Side-chain replacements in a minibinder designed against a DUF6705 protein

The target was a DUF6705 domain-containing protein from Sinomicrobium sp. N-1-3-6, and the sequence used may represent a single domain. Its binding site comprised an extended loop, neighboring strands bearing basic side chains, and a hydrophobic patch.

Target sequence: MRSVKTIWKKSGVFVVLAMCSGLVHAQTPPQPGDNILDPESDKFIGEWRWVNGQDTLEISLKKGNIADPFGVGYRLDVLIGFHRYKKGNTVIESSYANISTDAADKKWTLLGGSDNDDAMVFSGRLKDISKNKSGNLRMVLNADRTQLTWELSNSEGVRIGEYDWGFTLPKQLTLHKVD

Starting 69-residue minibinder: MKEFEKRVKAIFEKYGIDAENMLVFEEDMGENDFHVKIVLEEGTYYIENVPSREKALELLDEYLKKEYG

Predicted structure:
Amino acid sequence: MRSVKTIWKKSGVFVVLAMCSGLVHAQTPPQPGDNILDPESDKFIGEWRWVNGQDTLEISLKKGNIADPFGVGYRLDVLIGFHRYKKGNTVIESSYANISTDAADKKWTLLGGSDNDDAMVFSGRLKDISKNKSGNLRMVLNADRTQLTWELSNSEGVRIGEYDWGFTLPKQLTLHKVD
Amino acid sequence: MKEFEKRVKAIFEKYGIDAENMLVFEEDMGENDFHVKIVLEEGTYYIENVPSREKALELLDEYLKKEYG
């Protein structure tokens, strides 16, 4: 795997391929006053639950709308969410106490939206409360929209400072829509 | 360009690293929960669980100085 030192010393050889991926942001920039909608994300709204023996993971997803993170002056739709993880009768961690808050309150533990390349995929972040870290969360909705296949991972890249590579929650599981 | 992004860019450039197409993403989740993701053509850097932007800049500079200084 490449180190930072290796990347800098050899960047002249491999720069062309890496550069192409870095230019995507220039194609259709939002303008001040825009409100960027994401109706494809509506499929993920609701309550979802995984049960495995005595263990459960529950999540709740809802729509939010936030000011852009870059200060340009546009707004965008997001999904925000909350989770509760239990082992037996013990709640290991939960953000459900904040379930009624909105996106601006920053009490959510899931944040994301529909994937740019596949609208049946949720792409976003999960806050691991116990470890005080965020991870990449990918959830694939099945065709009849009754199941989410959950995949939690650490982002690739250089970590500066201390970093706990573990997660409190399971890395892979399947959630079912709660009626 | 935001002041924080300018400072991040300047630190990379001080150590000879091309930051022309740099993207910076910030999450401020509280006093000890500030996170930075820095995307360059050469790779992605994360500075997580720090109390402030200023601490993130200090850690970035220390890391790059150690690796390239």

All structures and changes in binding described here were predicted by computation, and none was measured experimentally. In the starting complex, binder Thr44 and Tyr46, in the third strand, formed backbone hydrogen bonds with Val158 and Ile160 of the target loop, while binder Tyr45, Ile47 and Tyr63 gathered around those two residues. Each mutant was built on, and compared with, the best design up to that point, termed the template.

The first mutant, N49H, altered a binder loop residue that hydrogen-bonded to the backbone of target Asn132. The N49H variant was predicted to bind as tightly as the template, which was left unchanged. The binder shifted, and His49 rested against Asn132, so packing may have compensated for the missing hydrogen bond.

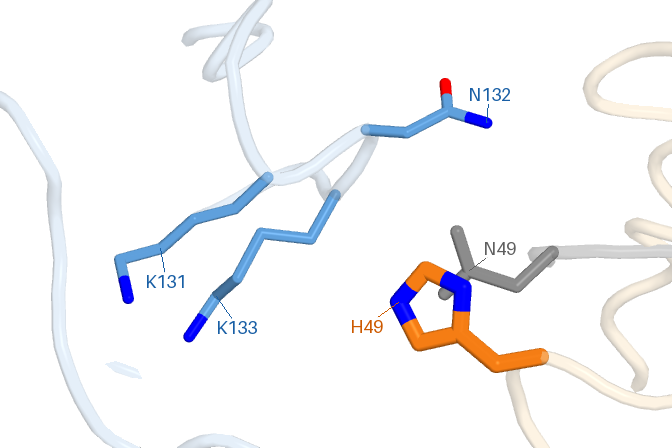
N49H near target Lys131, Asn132 and Lys133, with the old side chain in gray, the new one in orange and target residues in blue. These views use one predicted model apiece and draw its polar contacts as dashes; the text goes by what most predictions agree on, which may be fewer bonds.

V24P/N49K changed the same asparagine together with first-strand Val24, which grazed target Phe70. Once these replacements were made, the modelled interaction was undermined, and neither was kept. In the altered pose, Lys49 hydrogen-bonded to the backbone of target Lys131, and Pro24 had no stable target contact. Proline lacks the amide hydrogen used in strand pairing and may have disturbed the binder's sheet, although its effect could not be separated from that of the lysine.

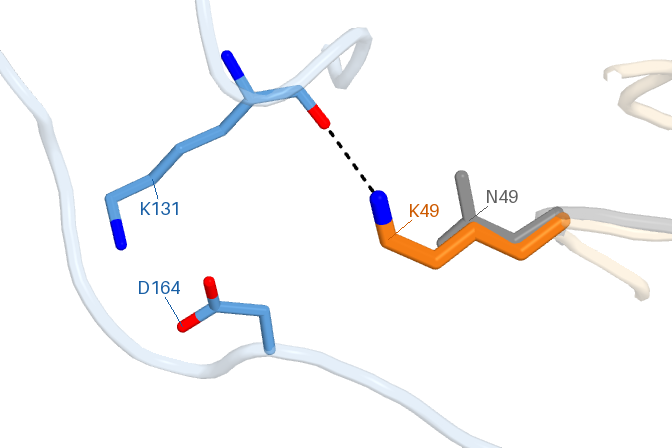
N49K with target Lys131 and Asp164, the old binder superimposed on the new pose.

V39W placed a large aromatic side chain in the binder's second strand, where valine had made no consistent contact with the target. With V39W introduced, the predicted affinity rose, and this mutant became the template. Trp39 only brushed target Gly12, but the binder moved, taking its Phe25 off target Phe70 and bringing its Lys37 near the like-charged target Arg125. These contacts did not readily explain the gain.

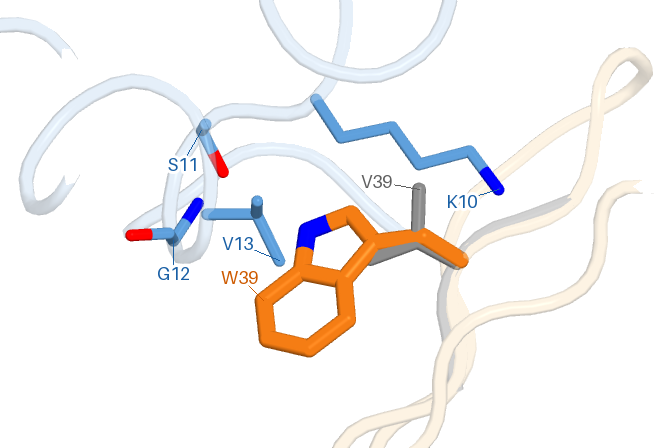
V39W with target Lys10, Ser11, Gly12 and Val13, the old binder superimposed on the new pose.

F25L replaced the first-strand phenylalanine, which now lay against target Pro69. The complex with the F25L variant was predicted to be tighter than that with the template, and the replacement was carried forward. Leu25 made only light contact with target Pro69 and Phe70, and the pose changed again. A smaller hydrophobic side chain may have let the binder settle more favorably beside this loop.

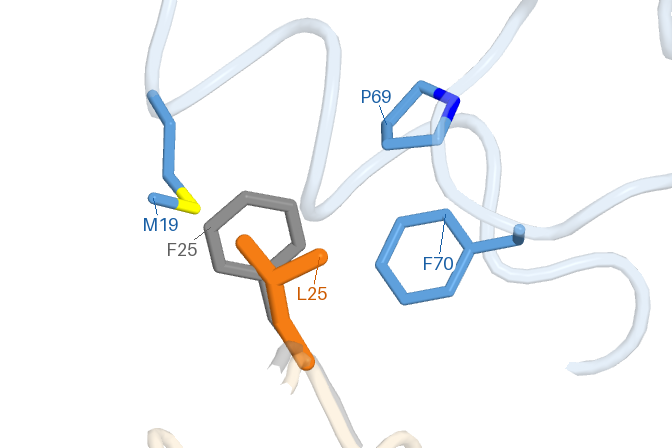
F25L with target Met19, Pro69 and Phe70.

L59A shortened a residue of the binder's second helix that just reached target Ile160. Once L59A was made, the computed interaction was preserved, and the template stayed as it was. Ala59 remained in marginal contact with Ile160, while binder Asn49 gained a hydrogen bond to target Asn132. The bulk of the leucine apparently contributed little to the interface.

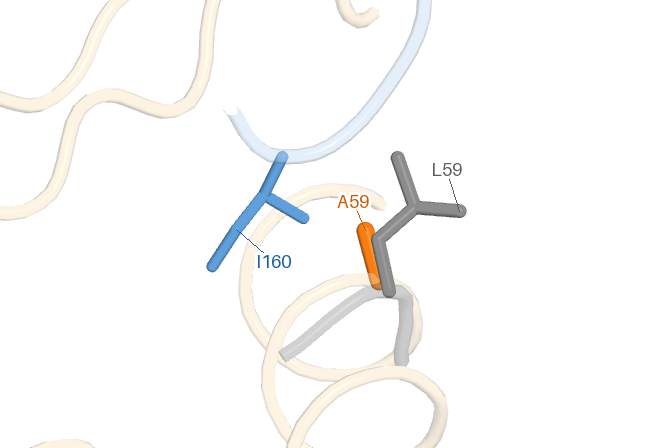
L59A with target Ile160.

K37R exchanged one basic residue for another at the second-strand position close to target Arg125. With K37R introduced, the expected affinity held steady, and the lysine was retained. The binder shifted and its Asn49 gained a hydrogen bond to target Asn132, but Arg37 still lay near Arg125. Any repulsion between the positive charges presumably persisted.

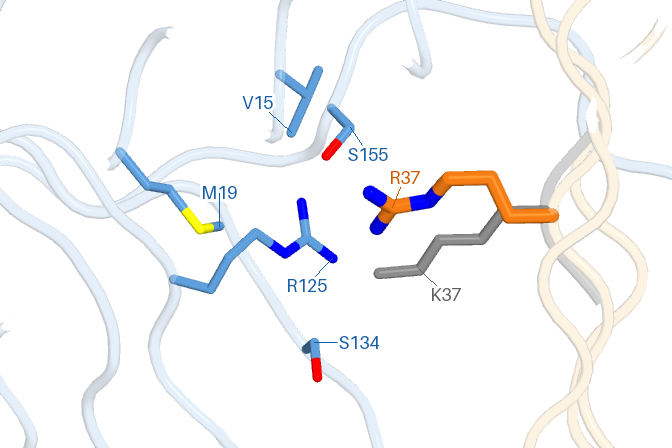
K37R with target Val15, Met19, Arg125, Ser134 and Ser155.

D33S removed a second-strand carboxylate from a residue that hydrogen-bonded to target Asn132. The D33S variant was modelled as binding about as tightly as the template and was not adopted. Ser33 scarcely reached Asn132, but in the shifted pose binder His35 hydrogen-bonded to that residue's backbone. One polar contact may have stood in for the other.

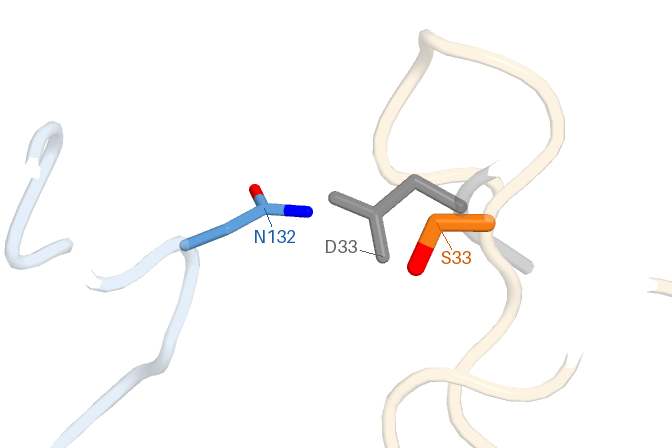
D33S with target Asn132.

E48F changed a glutamate in the loop after the binder's third strand, where it leaned on target Tyr163. Once E48F was made, the predicted interaction was weakened, and the mutant was set aside. Phe48 contacted target Arg159 and Tyr163 and formed a backbone hydrogen bond with Ile160. The binder also moved, so that its Glu41 formed a salt bridge with target Arg2 and its Tyr45 no longer packed against Ile160. Accommodating the bulky ring may have cost more across the interface than the new contacts returned.

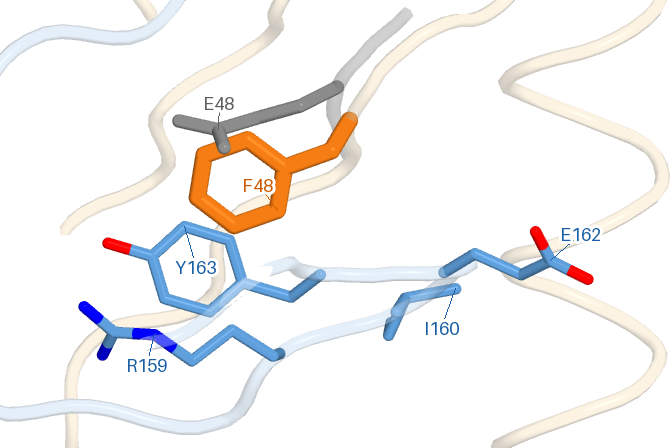
E48F with target Arg159, Ile160, Glu162 and Tyr163.

H35Y/E48V combined a smaller replacement of that glutamate with a change at second-strand His35, which lightly touched target Asn132. With both introduced, the computed affinity held steady, and the template was unchanged. Tyr35 skimmed target Ser134, while Val48 lay against Gly161 and Tyr163 and made the backbone hydrogen bond with Ile160. The pose shifted and binder Tyr45 again lost its packing on Ile160, so that loss alone was unlikely to explain the E48F result. Valine may have been easier to accommodate than phenylalanine, or Tyr35 may have offset a cost.

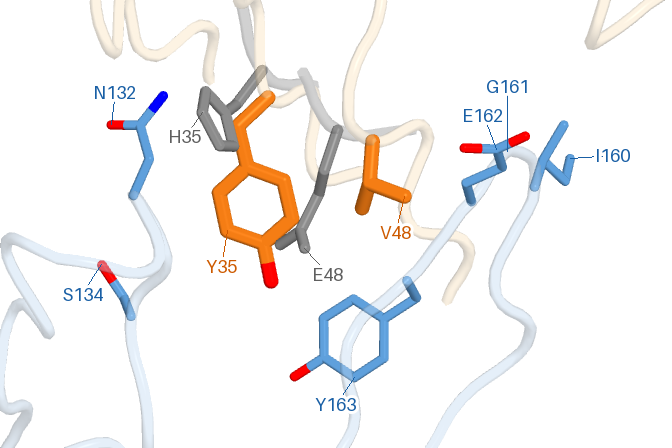
H35Y/E48V with target Asn132, Ser134, Ile160, Gly161, Glu162 and Tyr163.

L23P replaced a first-strand leucine that was packed against target Phe70. The complex with the L23P variant was predicted to be less tight than that with the template, and the leucine was kept. Pro23 made only glancing contact with Phe70, and the binder shifted, bringing its Asp33 against target Asn132. Reduced hydrophobic contact and distortion of the strand were both plausible causes, the latter consistent with the earlier mutant containing V24P.

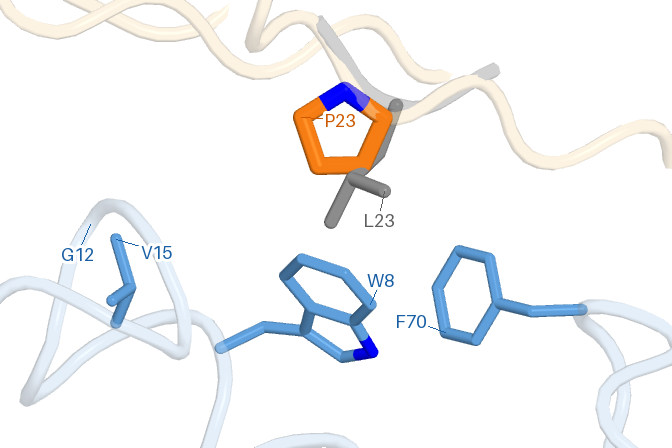
L23P with target Trp8, Gly12, Val15 and Phe70.

M29N/Y46F altered binder loop residue Met29, which rested on target Lys127, and third-strand Tyr46, which lay along target Ser155, Glu156, Gly157 and Arg159 and hydrogen-bonded to the Glu156 backbone. Once the pair was introduced, the modelled interaction was strengthened, and this mutant became the template. Phe46 gave up the Glu156 contacts but kept the remaining packing and the backbone pairing with Val158 and Ile160, suggesting that the hydroxyl was dispensable. Asn29 hardly touched Lys127, which now formed a salt bridge with binder Glu27, and binder His35 and Asn49 gained contacts with target Asn132. Removing the methionine may have freed Lys127 to pair with the acid, but neither replacement was tested alone.

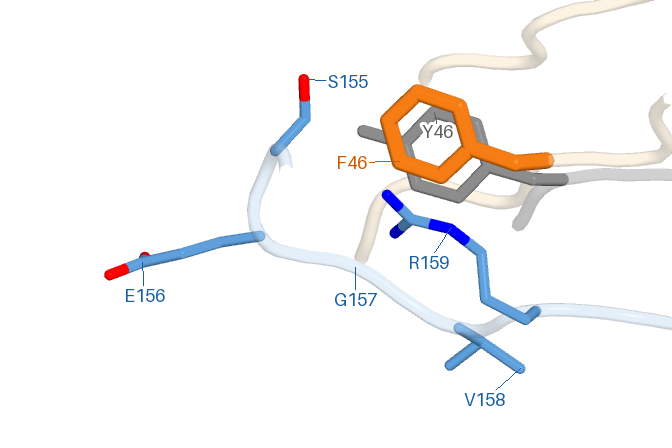
Y46F with target Ser155, Glu156, Gly157, Val158 and Arg159.

E31D/G69Q changed a binder loop glutamate and the C-terminal glycine, neither of which had a persistent target contact. With E31D/G69Q introduced, the predicted affinity was essentially unchanged, and the pair was not carried forward. The new residues also stayed off the target, which probably accounted for the lack of effect.

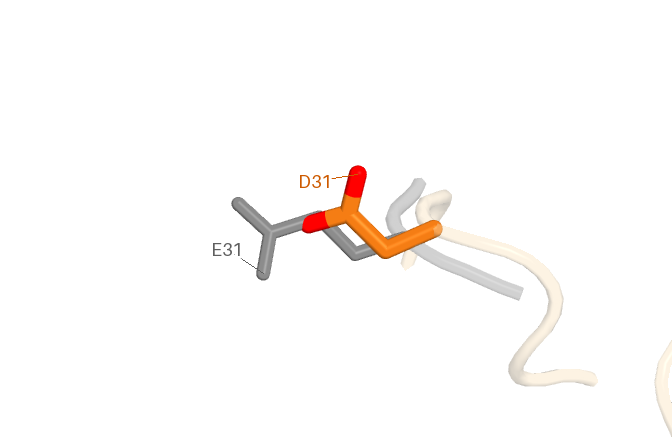
E31D, with no target residue close enough to be drawn.

E31D was then made alone, shortening the same loop side chain while keeping its charge. The E31D variant was expected to bind as tightly as the template, which remained in place. Asp31 again had no regular partner on the target. Binder Leu23 picked up a contact with target Phe14, without evident benefit.

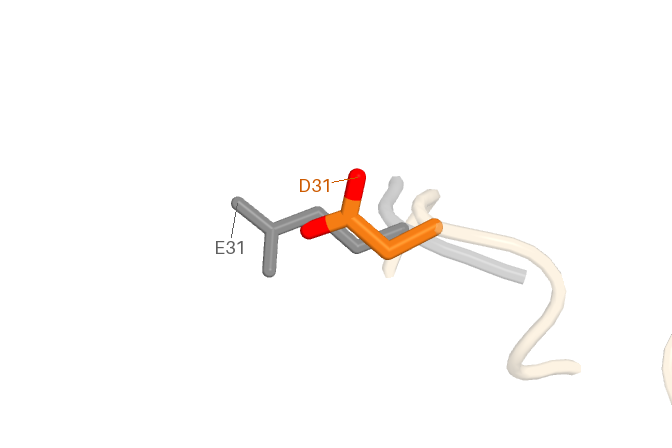
E31D as a single replacement, with no target residue near enough to show.

I17V/G69Q paired the terminal replacement with a change at binder Ile17, another loop residue lacking a stable target contact. Once both were made, the computed interaction was preserved, and neither was adopted. Val17 and Gln69 did not engage the target, suggesting that these positions had little bearing on recognition.

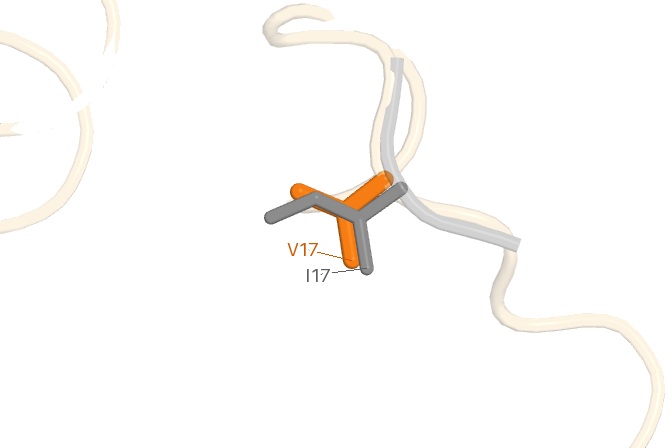
I17V, with no target residue within drawing range.

K37E/F46L reversed the binder charge next to target Arg125 and replaced the ring lying on target Ser155, Gly157 and Arg159. With K37E/F46L introduced, the predicted affinity fell, and the template was retained. Glu37 formed a salt bridge with Arg125 and a hydrogen bond with Ser155, while Leu46 kept the backbone pairing but lost the packing on Ser155. In the shifted pose, binder Glu27 and Asn29 gained contacts, but Asp33 and Asn49 lost their hydrogen bonds to target Asn132. Leucine may have covered the loop less well than a flat ring, or the new charge pair may have drawn the binder out of position; the two could not be distinguished.

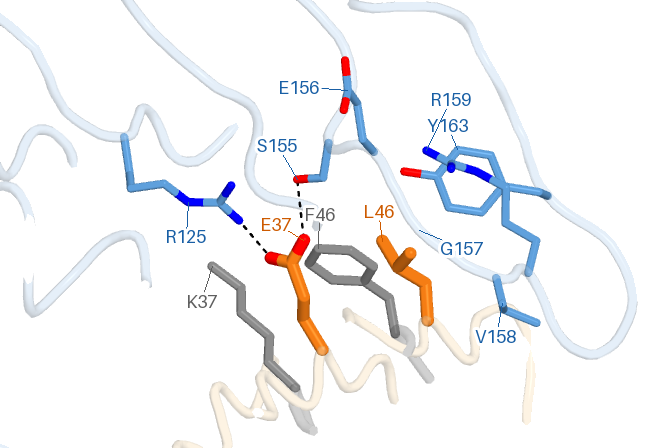
K37E/F46L with target Arg125, Ser155, Glu156, Gly157, Val158, Arg159 and Tyr163.

E27Y/Y45W replaced first-strand Glu27, the salt-bridge partner of target Lys127, and third-strand Tyr45, which covered target Val158 and Ile160. Once these replacements were made, the modelled interaction was undermined, and the mutant was discarded. Trp45 contacted the same two residues, but Tyr27 found no lasting partner, and the binder moved so that its His35 no longer packed against target Asn132. Loss of the salt bridge was a likely contributor, although the larger ring at position 45 could also have been responsible.

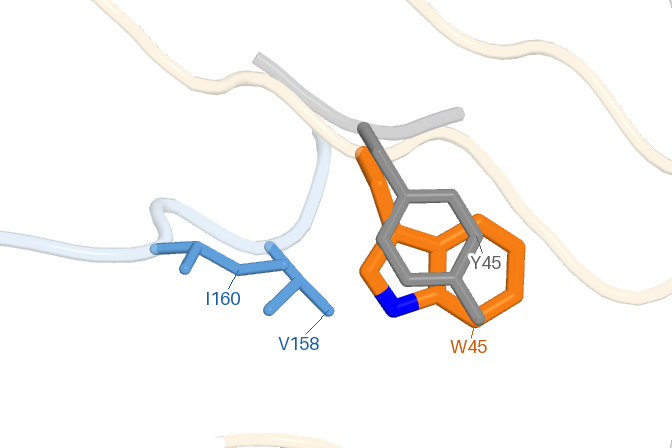
Y45W with target Val158 and Ile160.

The best design overall was therefore F25L/M29N/V39W/Y46F. It was predicted to bind far better than the starting design, and its interface was modelled with confidence.

Final sequence: MKEFEKRVKAIFEKYGIDAENMLVLEEDNGENDFHVKIWLEEGTYFIENVPSREKALELLDEYLKKEYG

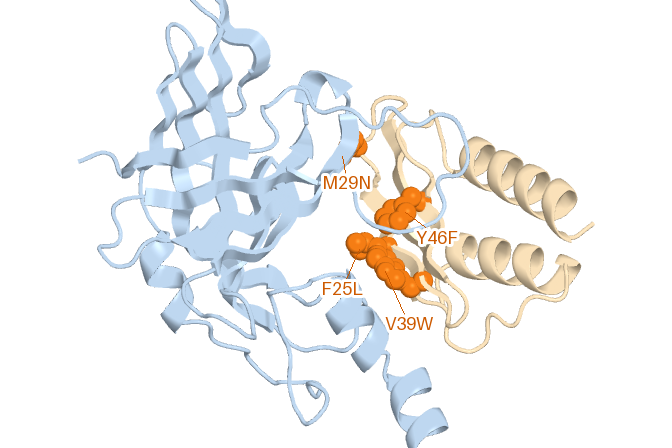
The whole final complex, with the target in pale blue, the binder in pale orange and the side chains that differ from the start as orange spheres.

Taken together, the predictions favored a binder whose third strand paired, through the backbone at positions 44 and 46, with target Val158 and Ile160, with binder Tyr45, Ile47 and Tyr63 supplying hydrophobic cover. Phenylalanine was favored at position 46, over target Ser155, Gly157 and Arg159, in combination with asparagine at 29. At the hydrophobic patch, the favored binder residues were leucine at 23 and 25 and tryptophan at 39, which in the final model lay against target Val15, Met19 and Phe70. The preferred polar arrangement placed an acid at binder position 27 opposite target Lys127, and hydrogen-bonding side chains at 33, 35 and 49 around target Asn132, where some variation was tolerated.

The predictions disfavored proline in the binder's first strand, phenylalanine at 48, and the pairs K37E/F46L and E27Y/Y45W, while the replacements tried at 17, 31, 59 and 69 offered no advantage. Added local contacts, even a salt bridge to target Arg125, did not ensure tighter predicted binding when the rest of the interface rearranged.